User: The target is a UPF0033 domain-containing protein from Comamonadaceae.
Target sequence: MSGPNHNQRETPANQATPELDARGLGSPLPVLRAHRAMRELLPGEQLRVLTSHPQTVTEFQLLAKHVPGCELLSQEEREGSFVHLLLRRR
Starting nanobody, numbered sequentially: QVQLQESGGGLVQAGGSLRLSCAASGRTISDYVMGWYRQAPGKERELVATISSGGNTFYADSVRGRFTIARDNAKNTVYLQMNSLNPEDTAVYYCNAEDYDFGEEEYYDYWGQGTQVTVSS

Advisor: Every structure here is computed, so each effect on binding is a prediction, not a measurement.

User: What is the expected binding outcome of N56L?

Advisor: Likely comparable to the parent, which stays. In CDR2, Asn56 hydrogen-bonds to the backbone of target Leu72, whereas leucine rests against Leu72, Leu73 and Ser74. The added packing may offset the lost bond.

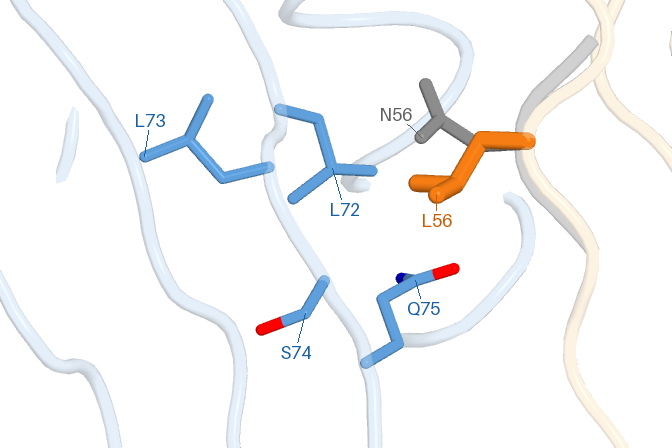
N56L beside target Leu72, Leu73 and Ser74, with the old side chain gray, the new one orange and target residues blue. Each close-up shows one of several predicted models, with close polar atoms joined by dashes; the text counts only contacts that most of the models share.

User: Is V33F tolerated without loss of affinity?

Advisor: No, predicted affinity falls sharply. Val33 in CDR1 nestles against the target's helical Thr58, Gln61 and Leu62. Phenylalanine yields no reliable pose, probably because the ring is too bulky.

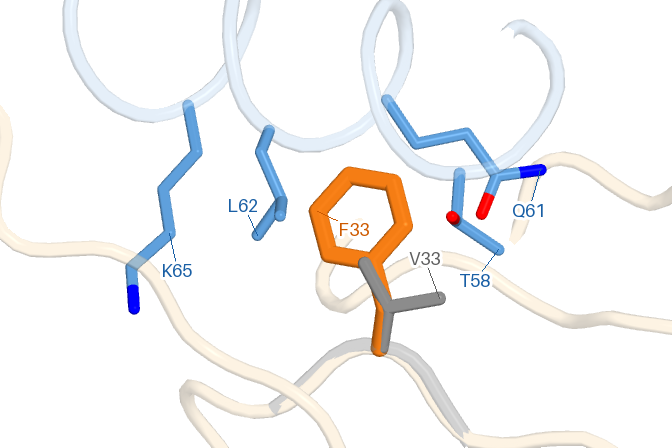
V33F laid onto the parent's pose, near target Thr58, Gln61 and Leu62.

User: How does T50N stack up against the parent?

Advisor: Behind it in predicted binding. Thr50 in CDR2 touches target Thr58 and hydrogen-bonds to Gln61. Asparagine is polar too, but its shape may not suit, and its complex is uncertain.

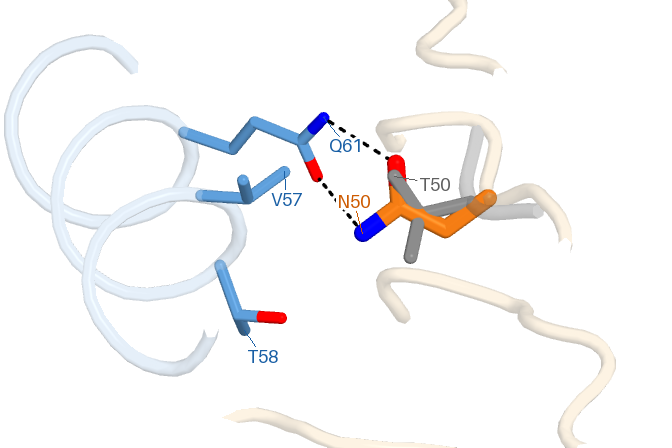
T50N near target Val57, Thr58 and Gln61.

User: Is binding better after S53P+E98S, or not?

Advisor: Better, the models predict, making this the parent. CDR2 position 53 only grazes target Lys65, before and after. In CDR3, Ser98 gives up glutamate's hydrogen bond and packing with target Thr58, while framework Leu47 gains contact with target Pro54. Proline may stiffen its loop, or removing a negative charge near target Glu59 may help; the effects can't be separated.

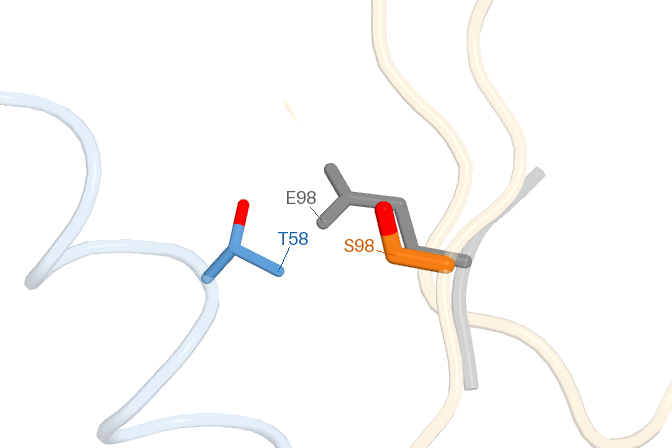
E98S beside target Thr58.

User: What outcome is expected for N56V+F58M?

Advisor: Likely much weaker binding. Val56 touches target Leu72 and Ser74 but loses the backbone hydrogen bond. Met58 in CDR2 reaches the same target residues as Phe58: Val57, Gln75, Glu76, Glu77 and Phe82. Binder Asp99 also loses its bond to target His66. A flexible chain may fill the patch less well than a ring, but either replacement could be responsible.

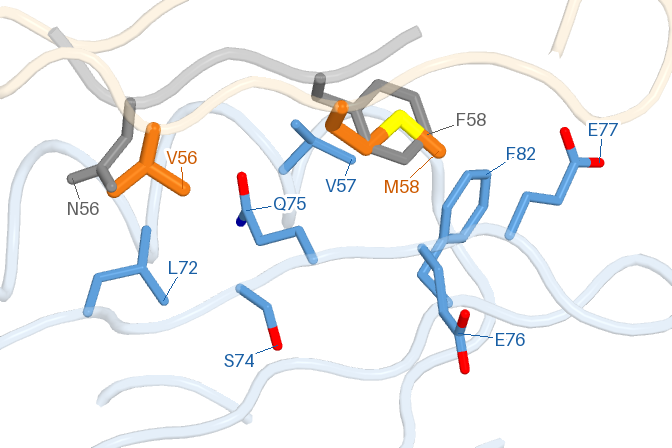
N56V+F58M among target Val57, Leu72, Ser74 and Phe82.

User: Does affinity hold up with D99R?

Advisor: No, a large loss is predicted. Asp99 in CDR3 forms a salt bridge with target Lys65 and a hydrogen bond with His66. Arginine gives no dependable pose, plausibly because it puts a positive charge beside that lysine.

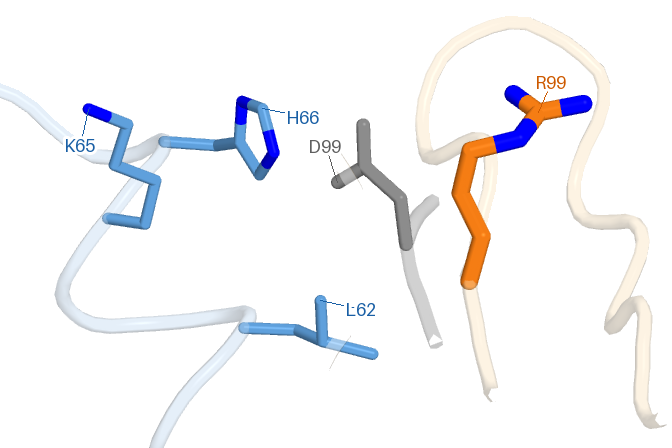
D99R near target Lys65 and His66.

User: Where does F58Q stand against the parent?

Advisor: Far behind in the predictions, with no convincing pose. A polar amide presumably cannot replace the ring's packing against target Val57 and Phe82.

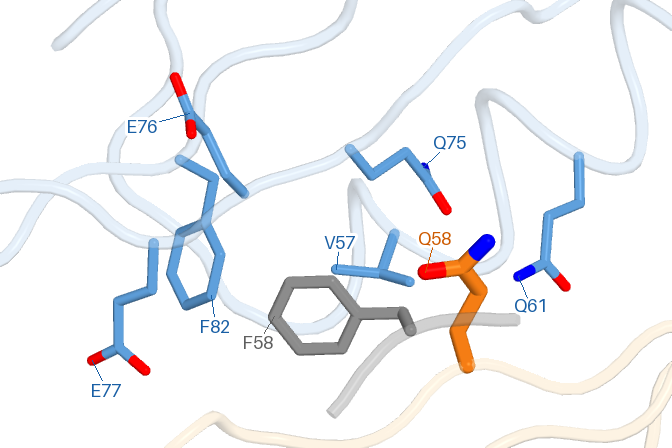
F58Q near target Val57, Gln75 and Phe82.

User: Does D31E+F58N improve binding?

Advisor: No, it is predicted to be much worse, and the pose is unresolved. In the parent, CDR1's Asp31 hydrogen-bonds through its backbone to target Lys65, which glutamate could also do. Losing the Phe58 ring is the likelier cause, though this pair cannot prove it.

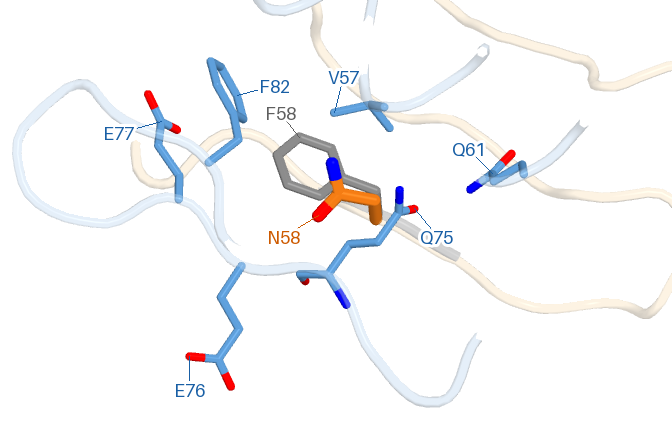
F58N laid onto the parent's pose, near target Val57 and Phe82.

User: What is the forecast for T57S+F58P?

Advisor: Likely severely impaired, with no trustworthy complex. Thr57 in CDR2 only brushes target Gln61, so serine has little contact to lose. Proline removes the aromatic ring and may distort the backbone, although neither change is isolated.

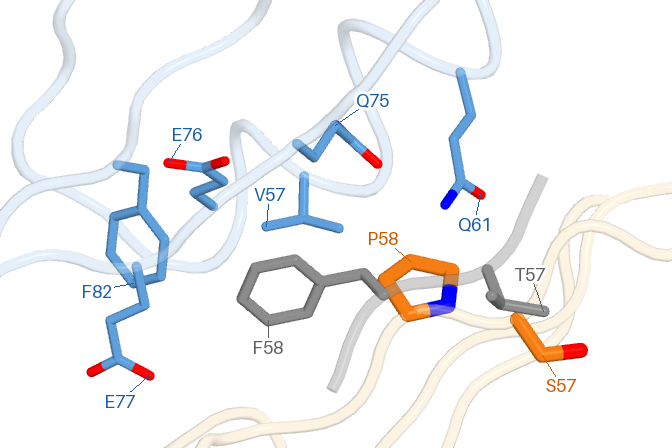
T57S+F58P near target Val57, Gln61 and Phe82.

User: Is T57I tolerated?

Advisor: Yes, and predicted affinity even improves, so it joins the parent. Isoleucine, like threonine, hardly reaches target Gln61, but binder Asn56 now packs against that residue. The benefit may be indirect, since position 57's own contacts don't explain it.

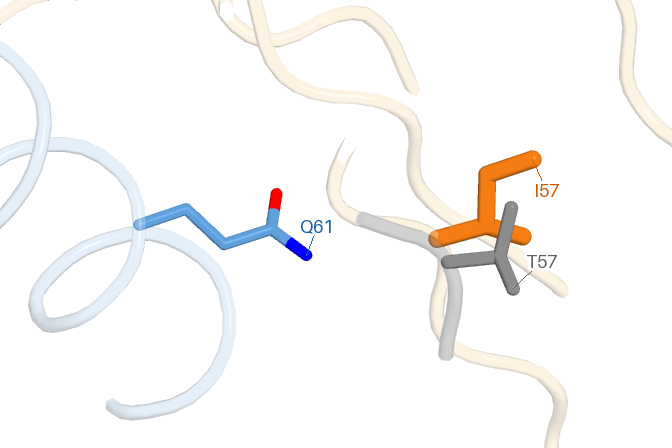
T57I beside target Gln61.

User: How does S98R compare with the parent?

Advisor: Ahead in predicted binding, and it is carried forward. Serine only skims target Thr58 and Leu62. Arginine hydrogen-bonds to Thr58, lies against Leu62 and forms a salt bridge with Glu59. Its reach and positive charge apparently outweigh the loss of binder Tyr100's backbone bond to target His66.

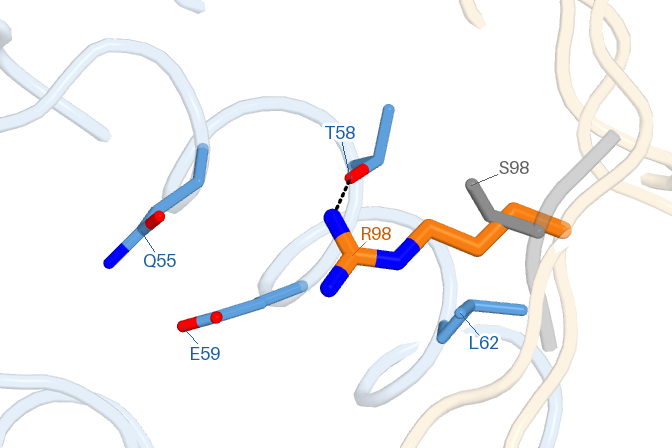
S98R among target Thr58, Glu59 and Leu62.

User: Is binding better after F58I?

Advisor: No, it is expected to be far worse. The nanobody adopts a different pose, with Ile58 touching only target Pro54 and Val57 and leaving the strand residues Gln75, Glu76, Glu77 and Phe82. Hydrophobicity alone seems insufficient here.

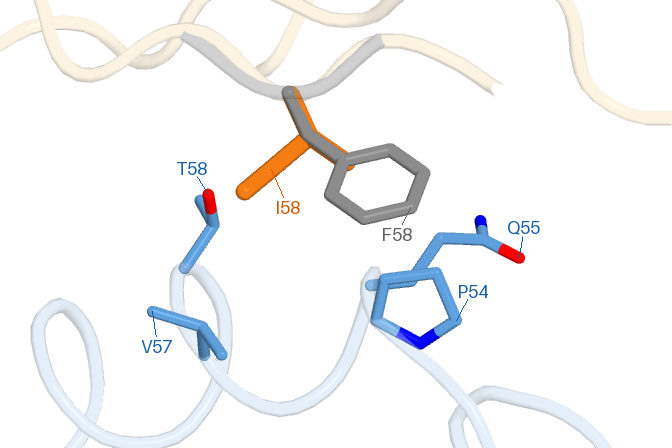
F58I with the parent laid onto the new pose, near target Pro54 and Val57.

User: What do the predictions say about R98F?

Advisor: Likely much weaker than the parent. Phenylalanine contacts target Thr58, Glu59 and Leu62 but makes neither the hydrogen bond nor the salt bridge. Binder Tyr107 also loses its packing on target Glu59 and Leu62. Contacts gained elsewhere do not appear to compensate.

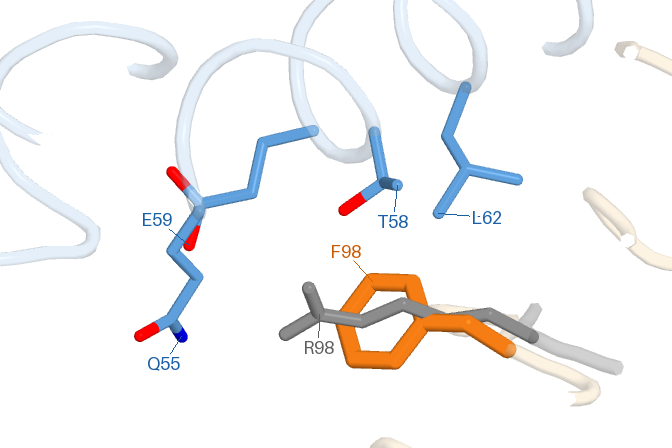
R98F among target Thr58, Glu59 and Leu62.

User: Can the nanobody take S52K without losing affinity?

Advisor: No, computed affinity drops steeply. Little Ser52 in CDR2 sits against target Gln61. Lysine leaves the pose in doubt, perhaps for lack of room for a long, charged chain.

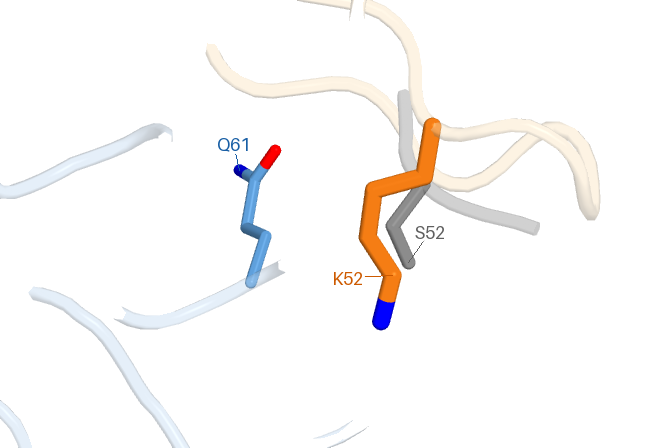
S52K beside target Gln61.

User: How does I57L+F102L measure up?

Advisor: Roughly level in predicted binding, so the parent stays. Leu57 loses isoleucine's faint contact with target Gln61, while Leu102 in CDR3 packs against target His66 as phenylalanine does. That contact may not need a ring.

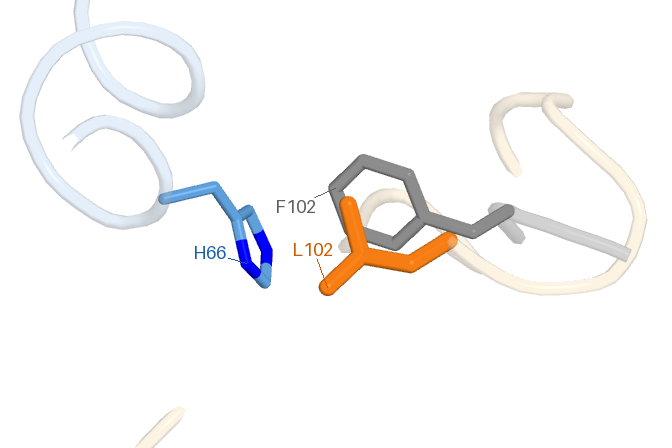
F102L beside target His66.

User: Does Y107A make binding better, or not?

Advisor: It makes predicted binding far worse. Tyr107 in CDR3 covers target Glu59 and Leu62, where alanine makes no lasting contact. Binder Phe102 picks up target Val31 and Leu62, and Tyr100 regains its backbone bond, yet these seem poor substitutes for the tyrosine.

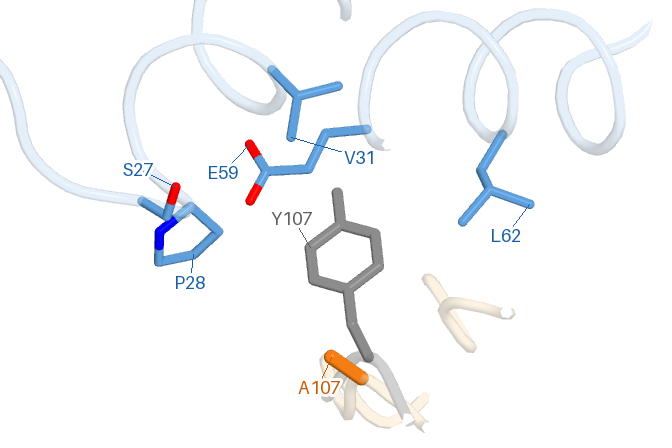
Y107A near target Val31, Glu59 and Leu62.

User: What is expected of D31E alone?

Advisor: Likely comparable to the parent, which is kept. The hydrogen bond to target Lys65 comes from the binder's backbone and survives the longer side chain. This points to F58N as the cause of the earlier pair's drop, albeit on a different parent.

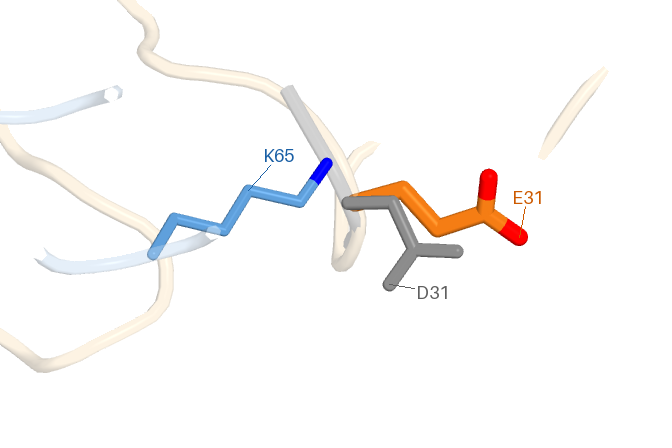
D31E beside target Lys65.

User: Is affinity preserved with T50I+Y100F?

Advisor: No, the predicted loss is large, with no credible pose. Isoleucine lacks the hydroxyl with which Thr50 bonds to target Gln61, whereas Tyr100 in CDR3 only grazes target Leu62 and His66. That suggests position 50, but Y100F may contribute.

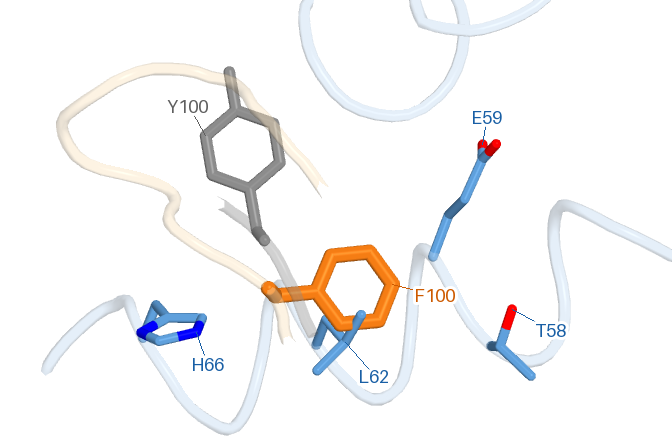
Y100F laid onto the parent's pose, near target Leu62 and His66.

User: Which design is best overall, and what does this target want?

Advisor: The best carries S53P+T57I+E98R relative to the start. It is predicted to bind far better, with a confidently modelled interface.
Final sequence: QVQLQESGGGLVQAGGSLRLSCAASGRTISDYVMGWYRQAPGKERELVATISPGGNIFYADSVRGRFTIARDNAKNTVYLQMNSLNPEDTAVYYCNARDYDFGEEEYYDYWGQGTQVTVSS

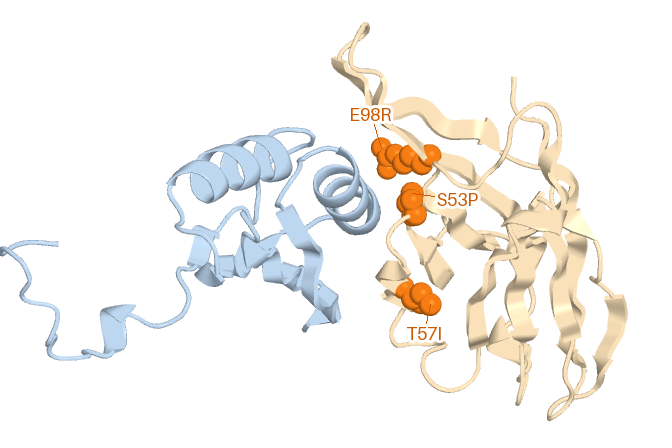
The final complex, with the target pale blue, the binder pale orange and side chains that differ from the start as orange spheres.

Along the target's helix, the predictions favor complementary charges in CDR3: Arg98 for target Glu59 and Asp99 for target Lys65, with the binder's Tyr107 covering target Glu59 and Leu62. Around target Gln61 they favor compact binder residues: Val33, Ser52 and the hydrogen-bonding Thr50. They also favor the aromatic Phe58, spanning target Val57 and the strands bearing Gln75 to Glu77 and Phe82; every variant replacing it fares far worse.

Binder Ile57 is favored despite little direct contact, and Pro53 is supported only as part of a pair. Positions 31, 56 and 102 appear to allow some variation. The predictions argue against bulk at 33 or 52, replacing Thr50, a positive charge at 99, phenylalanine at 98, and removing the rings at 58 or 107.